The target, a ClpX-type ZB domain-containing protein from Planctomycetota (possibly a single domain of it): MAPMQRNENGQVVISCDFCGTDWDQVRPMIEGHRGSVICLDCVKQAIADESAPPSQYSCTMCIRDQLPTKLKQWEPSPRPPAANPTAIICHDCLQQASQAFHRDNDVPWSKPQ

The starting binder, a nanobody numbered sequentially along its chain: DVQLVESGGGLVQPGGSLRLSCAASGRFFRYKSMGWFRQAPGKEREFVVAILADGTTKDAVSLEGRFTISRDNAKNTVYLQINSLRPEDTAVYYCASPRHLGSTGVTEEEDYFYWGQGTLVTVSS

Folding the sequences together gives this model.
């Protein structure tokens, strides 16, 4: 189940897979594969909290499957009810998203050293 | 996933005009910036012009406004109008798209993630 976007009365509503918050067309968001998205706030949390998972996993952003436990990942804890119930971001995708936000002059954020 | 396909390149005379198209796929086209770059023989790829999701444009100052970008969100297509063509405009022209939704930096290659195959424009006398 991938409830990333929905149509409401002819309007597309886009929400972050990881927090479920609707996009207001202002807050920073990064797309992944198959319409997945992560917002800057979730990237910040993921940088702080990423860890080795207990078992192999699938990354929502790159859709790679059976990723090894040595590849750190992050999922929201607690998972918001409106979020994608299976959303996980792997370290590789997190680094790519972090770098994309870091380079964006309109985003008031820089990667931690 | 996002695919970008440029078309409209060809041979033109100096002083002529040409319109390039970039057909995009993907669900987020209307929410993203789009850019054009070019690479002349033996040179680094360089920024030409970009259009933001809100329709705001940014162009390379050195091109003197001869390059105009536009978009058609209903067709998921970006256009590049090139006027007053000069021999030094001969290049492969590339369409590019970032991963960011909304506002982004737009003038650097590193701002963009998805790239088309390019379309060749040749300006000869």
């Amino acid at each position: 189940m991938a409830p990333m976007q929905r149509n409401e009365n002819g309007q597309v509503v886009i929400s972050c897979d990881f927090c479920g918050t609707d996009w207001d067309q202002v807050r920073p968001m990064i797309e992944g594969h198959r319409g997945s998205v992560i917002c800057l706030d979730c990237v910040k949390q993921a940088i702080a909290d990423e860890s080795a998972p207990p078992s192999q996993y699938s990354c929502t952003m790159c859709i790679r499957d059976q990723l090894p436990t040595k590849l750190k990942q992050w999922e929201p804890s607690p998972r918001p009810p409106a979020a994608n119930p299976t959303a996980i971001i792997c370290h590789d995708c997190l680094q790519q998203a972090s770098q994309a936000f870091h380079r964006d002059n309109d985003v008031p954020w820089s990667k931690p050293q | 996933d996002v695919q970008l396909v440029e078309s409209g390149g060809g041979l033109v005379q100096p002083g002529g005009s040409l319109r390039l198209s970039c057909a995009a796929s993907g669900r987020f086209f209307r929410y993203k910036s789009m850019g054009w770059f070019r690479q002349a023989p033996g040179k680094e790829r360089e920024f030409v012009v970009a259009i933001l999701a809100d329709g705001t444009t940014k162009d390379a100052v050195s091109l003197e406004g001869r390059f105009t970008i536009s978009r058609d969100n209903a067709k998921n297509t970006v256009y590049l109008q090139i006027n007053s063509l000069r021999p030094e405009d001969t290049a492969v022209y590339y369409c590019a798209s970032p991963r960011h939704l909304g506002s982004t930096g737009v003038t650097e290659e590193e701002d963009y993630f998805y790239w088309g195959q390019g379309t060749l424009v040749t300006v000869s006398s």

The site on the target combined strands, a helix and loops. One strand carried Met29, Ile30 and Glu31, with the hydrophobic Ile14, Trp23 and Val37 nearby. The helix presented Gln96, Ala100, Phe101 and Arg103, and led into an acidic loop containing Asp104 and Asp106. At the start, the nanobody's CDR1 covered the hydrophobic patch, while CDR3 paired with the strand's backbone and reached across to the helix.

All structures and binding effects here were computed, not measured in experiments. Each trial was compared with the working design, the best one up to that point.

## Trial 1: CDR1 positions 27 and 31

Arg27→Asn/Tyr31→Arg made the modelled interaction weaker. Asn27 rested against the target's Gly35, as arginine had. Arg31 kept the tyrosine's contacts with target Ile14 and Trp23 and added a hydrogen bond to the backbone of target Val12. An aromatic ring may suit that hydrophobic patch better than a charged side chain does, although the binder's His100 also lost touch with target Ala100. The starting sequence remained the working design.

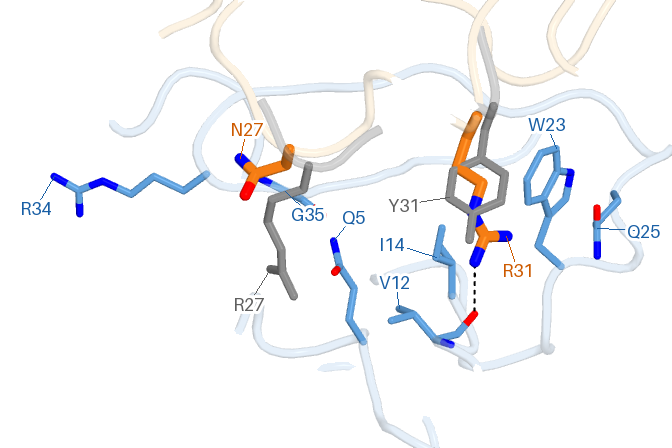
Arg27→Asn/Tyr31→Arg near target Ile14, Trp23 and Gly35, with old side chains in gray, new ones in orange and target residues in blue. These views use one predicted model apiece and draw its polar contacts as dashes; the discussion ignores those that don't recur across predictions.

## Trial 2: Two CDR3 glycines

Gly102→Leu/Gly105→Ser produced a predicted gain. Gly102 had only grazed the target's Trp23, whereas leucine lay against both Trp23 and Gln25. At binder position 105, a backbone hydrogen bond to target Asp104 gave way to serine packing against that residue.

The binder's Ser103 and Thr104 also formed hydrogen bonds to target Asp104 and Asp106, respectively, while its His100 and Tyr114 lost some contacts. Covering a tryptophan with leucine is a plausible source of the gain, but the serine may have contributed too. Both changes were carried forward.

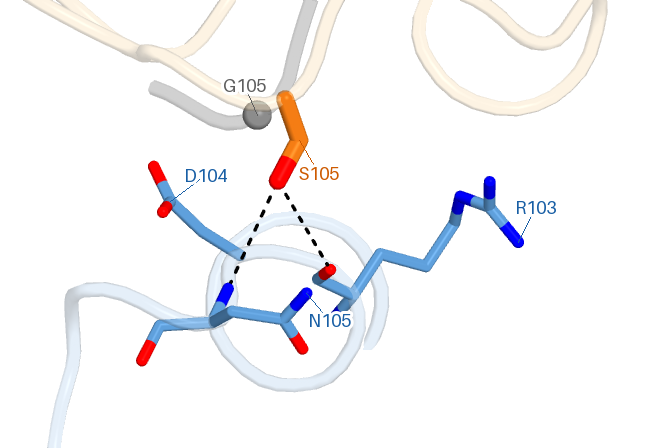
Gly105→Ser beside target Arg103, Asp104 and Asn105.

## Trial 3: Positions 98 and 101

A large predicted loss followed Pro98→Ala/Leu101→Ile. Pro98 had hardly reached the target's Glu31, and alanine made no lasting contact. Ile101 preserved the leucine's packing on target Trp23 and Met29, along with its backbone hydrogen bond to Met29.

Nearby, the binder's Arg99 lost a hydrogen bond to the backbone of target Glu31, and Leu102 came away from target Gln25. Removing a rigid proline, or adding a side chain that branches close to the backbone, may have disturbed the loop's shape. Neither change was kept.

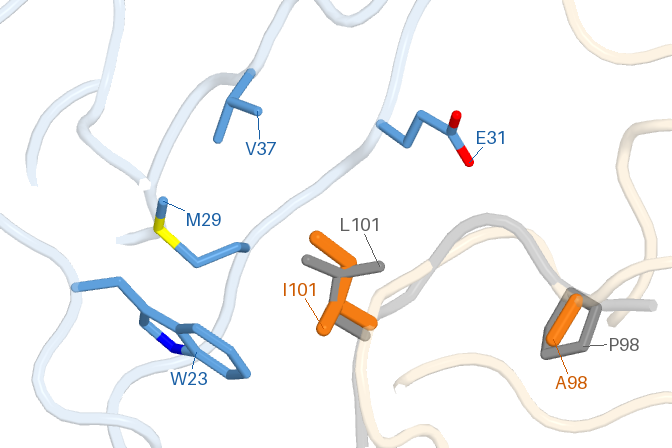
Pro98→Ala/Leu101→Ile with target Trp23, Met29, Glu31 and Val37.

## Trial 4: Positions 99 and 100

With Arg99→Asn/His100→Arg, the modelled interaction got stronger. Asn99 retained the packing on target Ile30, the backbone pairing with target Glu31 and the hydrogen bond to target Gln96, giving up only the arginine's additional bond to the Glu31 backbone.

His100 had sat against the target's Ile30 and Phe101 and hydrogen-bonded to its Asp104. Arg100 kept that packing, extended it to target Pro28 and formed a salt bridge with Asp104. Arginine seems well matched to this spot, with a long stem for the hydrophobic residues and a positive tip for the acid.

The binder's N-terminus also rearranged: Asp1 traded its contacts with target His33 for a salt bridge with target Arg34, and Val2 engaged target Glu31 and His33. This variant became the working design.

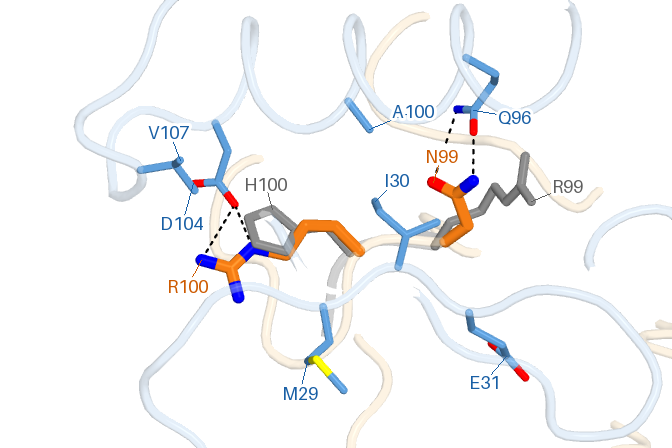
Arg99→Asn/His100→Arg among target Ile30, Glu31, Gln96 and Asp104.

## Trial 5: Positions 105 and 113

Ser105→Thr/Phe113→Leu gave a predicted gain. In the working design, Ser105 had been only loosely in touch with the target's Arg103, Asp104 and Asn105. Threonine packed against Asp104 and hydrogen-bonded to the Asn105 backbone, perhaps because its extra methyl group helped seat the hydroxyl.

Leu113 leaned on target Gln96 just as phenylalanine had, and the binder's Asn99 lost its hydrogen bond to that glutamine. The new contacts point toward threonine, though its effect was not isolated. Both changes joined the working design.

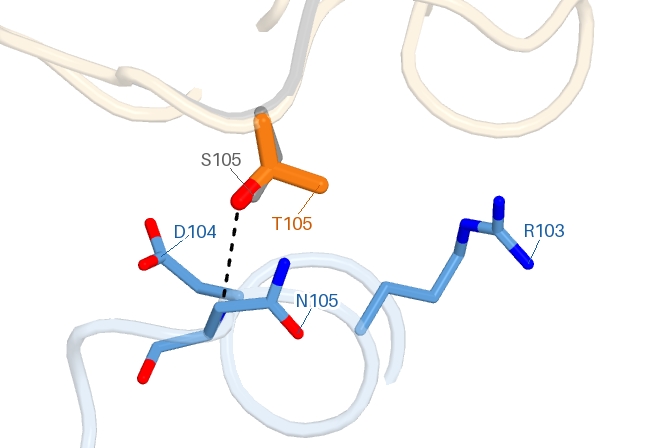
Ser105→Thr next to target Arg103, Asp104 and Asn105.

## Trial 6: Positions 99 and 111

Asn99→Gln/Asp111→Gln weakened the modelled interaction. Gln99 kept the asparagine's contacts with target Ile30 and Glu31 and added a hydrogen bond to the Glu31 backbone. Asp111, however, had formed a salt bridge with the target's Arg103, and the neutral glutamine scarcely reached it. Losing that charge pair may have outweighed the additions, which included a salt bridge from binder Arg100 to target Asp106. The variant was set aside.

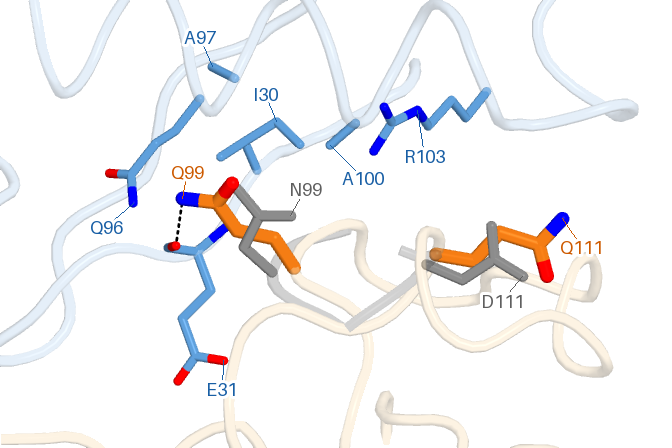
Asn99→Gln/Asp111→Gln with target Ile30, Glu31 and Arg103.

## Trial 7: Positions 99 and 114

The result of Asn99→Lys/Tyr114→Trp was a predicted loss. Lys99 held the backbone pairing with target Glu31, but left target Ile30 for Ala100. Tyr114 had hydrogen-bonded to the Glu31 backbone, while tryptophan, which has no hydroxyl, lay against target Gly32 and His33 instead.

At the binder's N-terminus, Asp1 lost its salt bridge with target Arg34, and Val2 lost contacts with target Glu31 and His33. The new ring packing apparently did not make up for these. The working design stayed as it was.

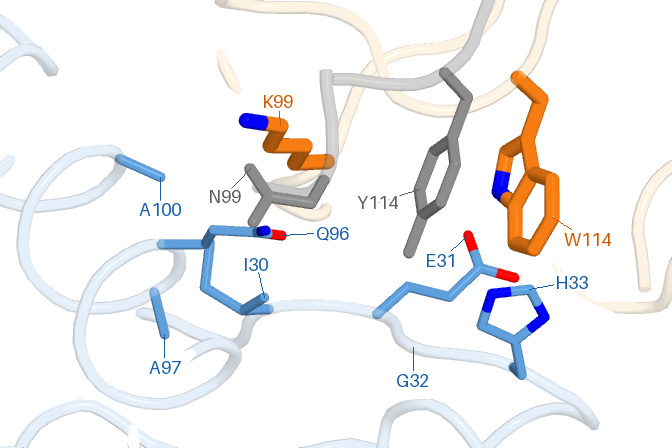
Asn99→Lys/Tyr114→Trp near target Ile30, Glu31, Gly32, His33 and Ala100.

## Trial 8: Positions 99 and 114 again

Asn99→Val/Tyr114→His left the modelled interaction weaker. Valine reproduced the asparagine's contacts with target Ile30 and Glu31. The shorter His114 lost the tyrosine's hydrogen bond to the Glu31 backbone and only brushed target His33, while the binder's Val2 and Leu101 stopped packing on Glu31.

Together with the tryptophan result, this suggests that tyrosine's reach and hydroxyl were useful, with the caveat that position 99 changed both times. The changes were dropped.

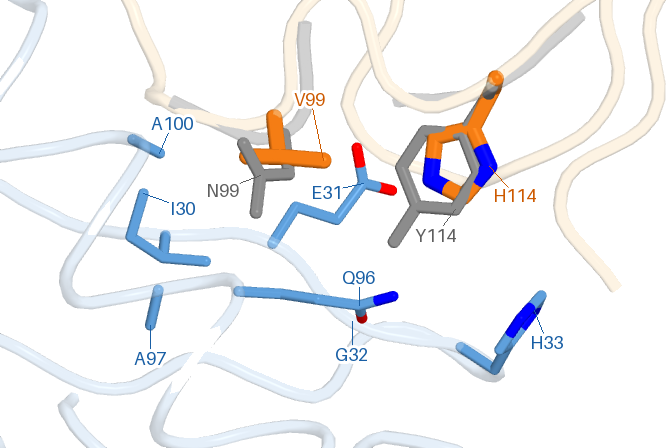
Asn99→Val/Tyr114→His near target Ile30, Glu31 and His33.

## Trial 9: Positions 99 and 113

Asn99→Arg/Leu113→Phe restored two starting residues and brought a predicted loss. Arg99 regained its side-chain hydrogen bonds to target Gln96 and the Glu31 backbone. Phe113, unlike the leucine that had packed on Gln96, found no consistent partner.

The binder's Asp1 also moved back toward target His33, breaking its salt bridge with target Arg34, and Val2 lost contacts. Extra hydrogen bonds at one position evidently did not guarantee a better interface overall. Asn99 and Leu113 stayed.

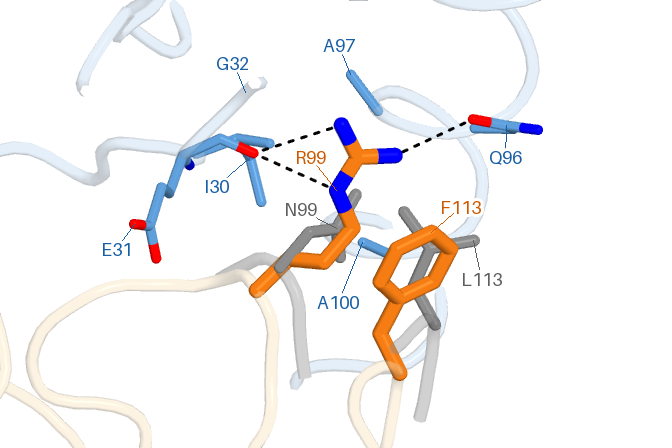
Asn99→Arg/Leu113→Phe with target Ile30, Glu31 and Gln96.

## Trial 10: Positions 31 and 100

Tyr31→His/Arg100→Gly caused a large predicted loss. The variant could not be placed reliably on the target, so its contacts are unknown. Tyr31 had covered target Ile14 and Trp23, and histidine is smaller and more polar. Glycine removed the whole side chain that had packed on target Pro28, Ile30 and Phe101 and paired with Asp104. Either change could have been responsible, and neither was carried forward.

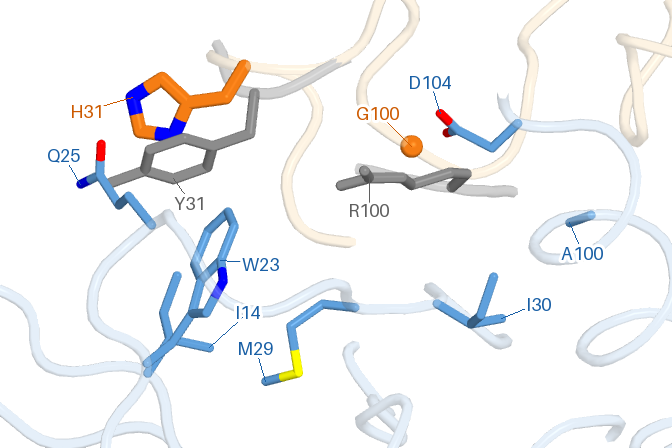
Tyr31→His/Arg100→Gly, with the variant laid onto the working design's pose, near target Ile14, Trp23, Ile30 and Asp104.

## Trial 11: Positions 32 and 102

After Lys32→Arg/Leu102→Gly, the modelled interaction was much weaker. Arg32 maintained the lysine's salt bridge with target Glu31. Gly102 had no persistent contact where leucine had covered target Trp23 and Gln25. With the charge pair intact, the missing leucine is the likelier cause, in line with trial 2. Its packing was gone, and glycine may also have made the loop more flexible. The working design was retained.

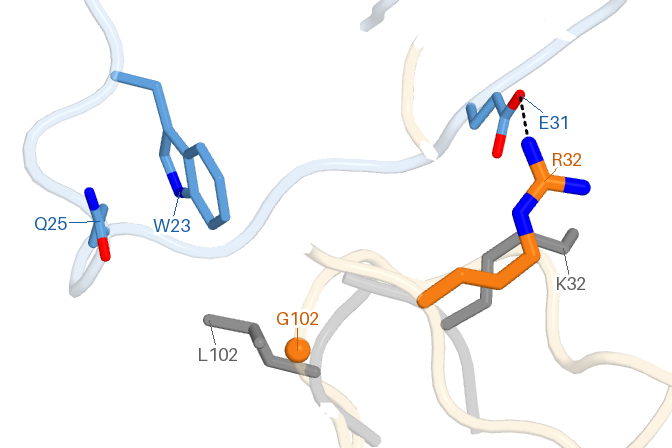
Lys32→Arg/Leu102→Gly beside target Trp23, Gln25 and Glu31.

## Trial 12: Positions 28 and 101

Phe28→Met/Leu101→Gln led to a large predicted loss, and the nanobody adopted a different pose. Phe28 had sat among the target's Ile14, Glu31, Gly35 and Val37. Methionine still touched Ile14 and Val37, but now also lay against target Trp23, Met29 and Ile30, partly where the binder's Leu101 had been.

Gln101 contacted only target Glu31, having lost the leucine's packing on Trp23 and Met29 and its backbone pairing with Met29. The original ring and leucine probably helped fix the binder's orientation, and both were kept.

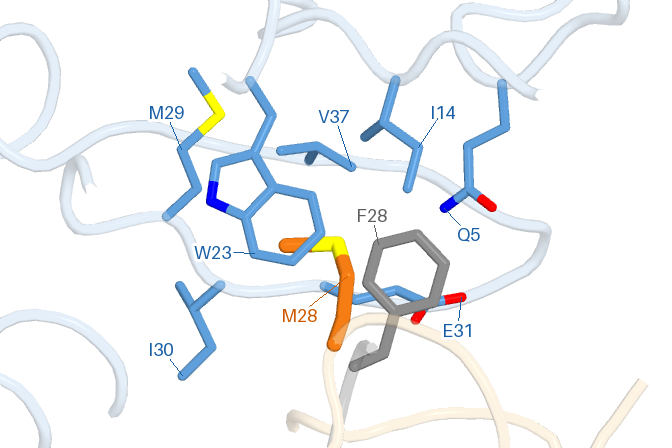
Phe28→Met, with the old binder laid onto the new pose, among target Ile14, Trp23, Met29, Ile30 and Val37.

## Trial 13: Positions 99 and 108

Asn99→Leu/Glu108→Leu registered a predicted loss. Leu99 kept the contacts with target Ile30 and Glu31 and added packing on target Gln96 and Ala100. Binder position 108 was only marginally in contact with target Arg103, before and after, and the binder's Arg100 gained contacts with target Asp106 and Val107.

These contacts do not explain the loss. Glu108 may have offered some longer-range attraction to the target's arginine. The variant was not adopted.

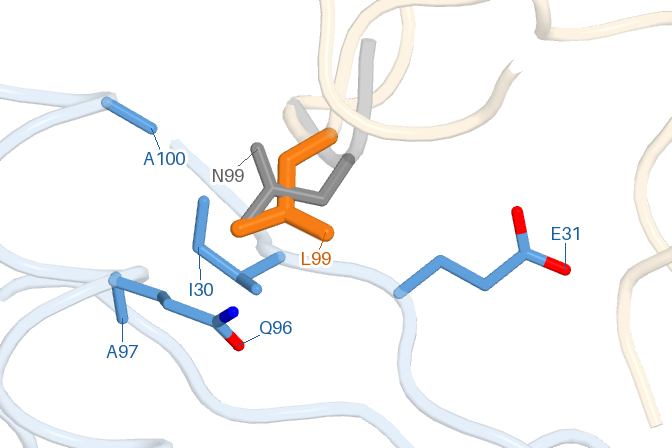
Asn99→Leu among target Ile30, Glu31, Gln96 and Ala100.

## Trial 14: Positions 99 and 110

The modelled interaction got weaker with Asn99→Leu/Glu110→Ile. Leu99 made the same contacts as in trial 13. Glu110 had packed against target Arg103 and hydrogen-bonded to it through its own backbone, and isoleucine kept only the packing.

Both trials removed a negative charge near that arginine, which could account for both results. They also shared Leu99, so the cause remains open. Again the working design stood.

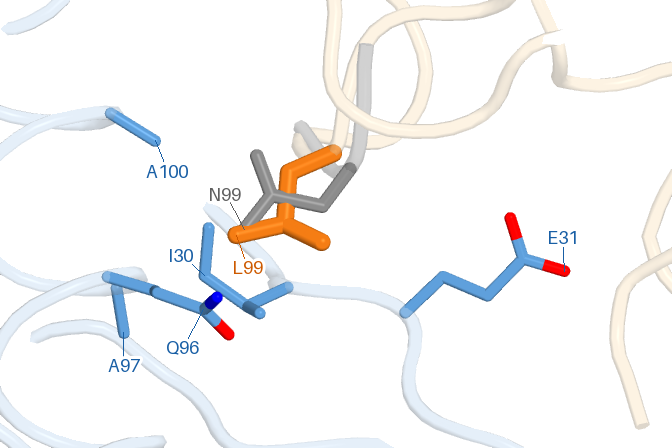
Asn99→Leu with target Ile30, Glu31, Gln96 and Ala100.

## Trial 15: Positions 99 and 105

Asn99→Tyr/Thr105→Val made the modelled interaction far weaker. Tyrosine preserved the asparagine's contacts and also packed on target Gln96 and Ala100. Valine, nearly threonine's shape but without its hydroxyl, stayed against target Asp104 and lost the hydrogen bond to the backbone of target Asn105.

The binder's Asp1 and Val2 lost contacts too, including the salt bridge with target Arg34. The missing hydroxyl, the bulky ring or both may have been costly. Neither change was retained.

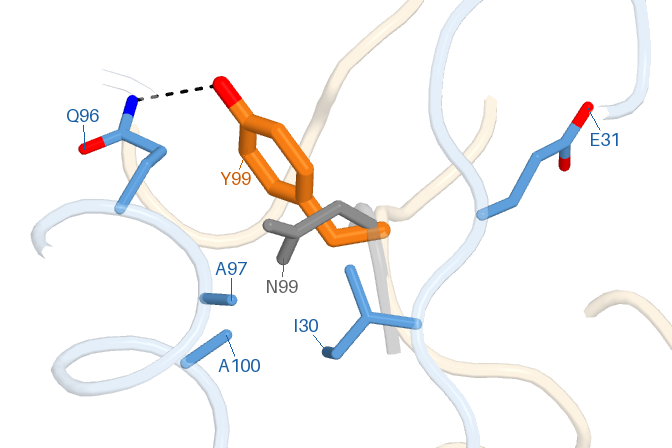
Asn99→Tyr near target Ile30, Glu31, Gln96 and Ala100.

## Trial 16: Positions 99 and 102

For Asn99→Arg/Leu102→Asn, the predicted loss was large. Arg99 made the same contacts with target Ile30 and Glu31 as asparagine had. Asn102 still touched target Trp23, but replaced the leucine's packing on target Gln25 with a hydrogen bond to its backbone.

The binder's Asp1 and Val2 lost the same contacts as in trial 9, where Arg99 came with a smaller loss. That comparison suggests a polar amide was a poor substitute for leucine against the tryptophan. Both changes were discarded.

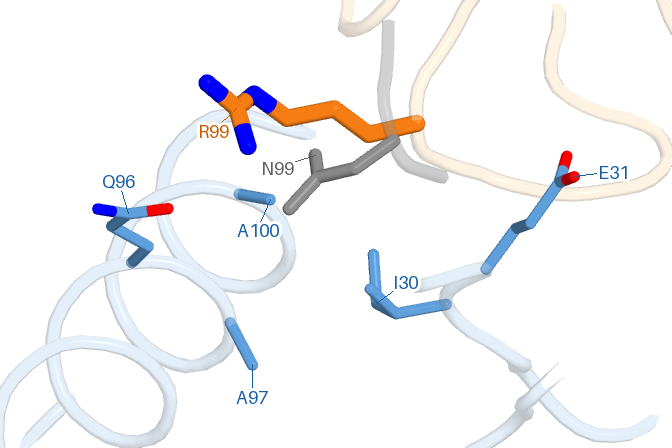
Asn99→Arg beside target Ile30, Glu31, Gln96 and Ala100.

## Trial 17: Positions 100 and 103

Arg100→Ser/Ser103→Tyr resulted in a large predicted loss, with no dependable pose for the complex. Serine has neither the length to cover target Ile30 and Phe101 nor the charge to pair with target Asp104. The binder's Ser103 had made only glancing contact with Asp104, and a tyrosine there may have been hard to accommodate. Still, both variants that shortened Arg100 lacked a reliable pose, which suggests it was an anchor. The working design was unchanged.

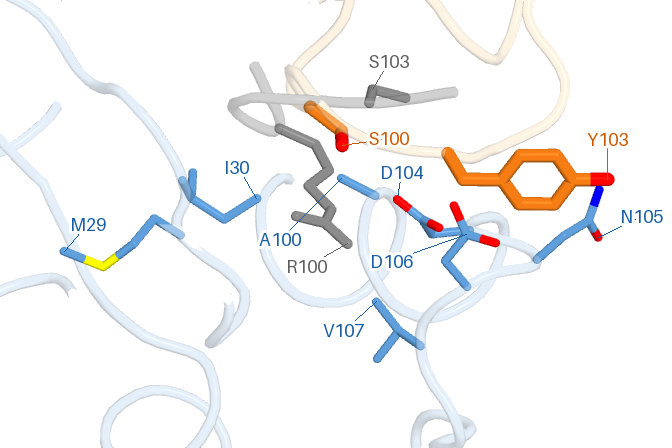
Arg100→Ser/Ser103→Tyr, with the variant laid onto the working design's pose, near target Ile30, Asp104 and Asp106.

## The resulting nanobody

The best design overall came from trial 5: DVQLVESGGGLVQPGGSLRLSCAASGRFFRYKSMGWFRQAPGKEREFVVAILADGTTKDAVSLEGRFTISRDNAKNTVYLQINSLRPEDTAVYYCASPNRLLSTTVTEEEDYLYWGQGTLVTVSS

It carried Arg99→Asn/His100→Arg/Gly102→Leu/Gly105→Thr/Phe113→Leu, all in CDR3. Its modelled interaction was much stronger than that of the starting design, and its interface was predicted with confidence.

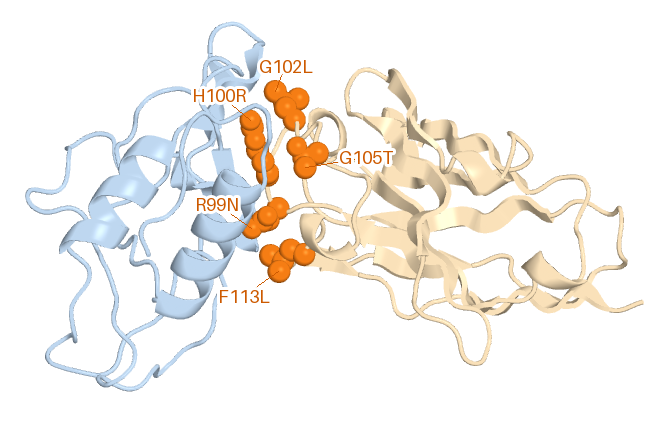
The whole final complex, with the target in pale blue, the binder in pale orange and the side chains that differ from the start as orange spheres.

## What this target wants

Because changes came in pairs, the preferences at single positions are inferences. The predictions favor hydrophobic cover for the target's Ile14, Trp23, Met29 and Val37, supplied by aromatic rings at binder positions 28 and 31 and leucines at 101 and 102. They also favor a CDR3 shaped to pair its backbone with target Met29 and Glu31, with Pro98 retained. At binder position 99, the small, polar asparagine was never bettered, even by side chains that made more contacts.

Around that core, the predictions favor matched charges: binder Arg100 for target Asp104, Lys32 for target Glu31, Asp1 for target Arg34, and Asp111 with its acidic neighbors for target Arg103. Hydroxyls on binder Thr105 and Tyr114 suited the target's backbone at Asn105 and Glu31, and Leu113 sat against target Gln96.

The predictions argue against shortening the binder's Arg100, making its Leu101 or Leu102 polar, returning position 102 to glycine, or trading its acids and hydroxyls for added bulk or hydrophobic surface.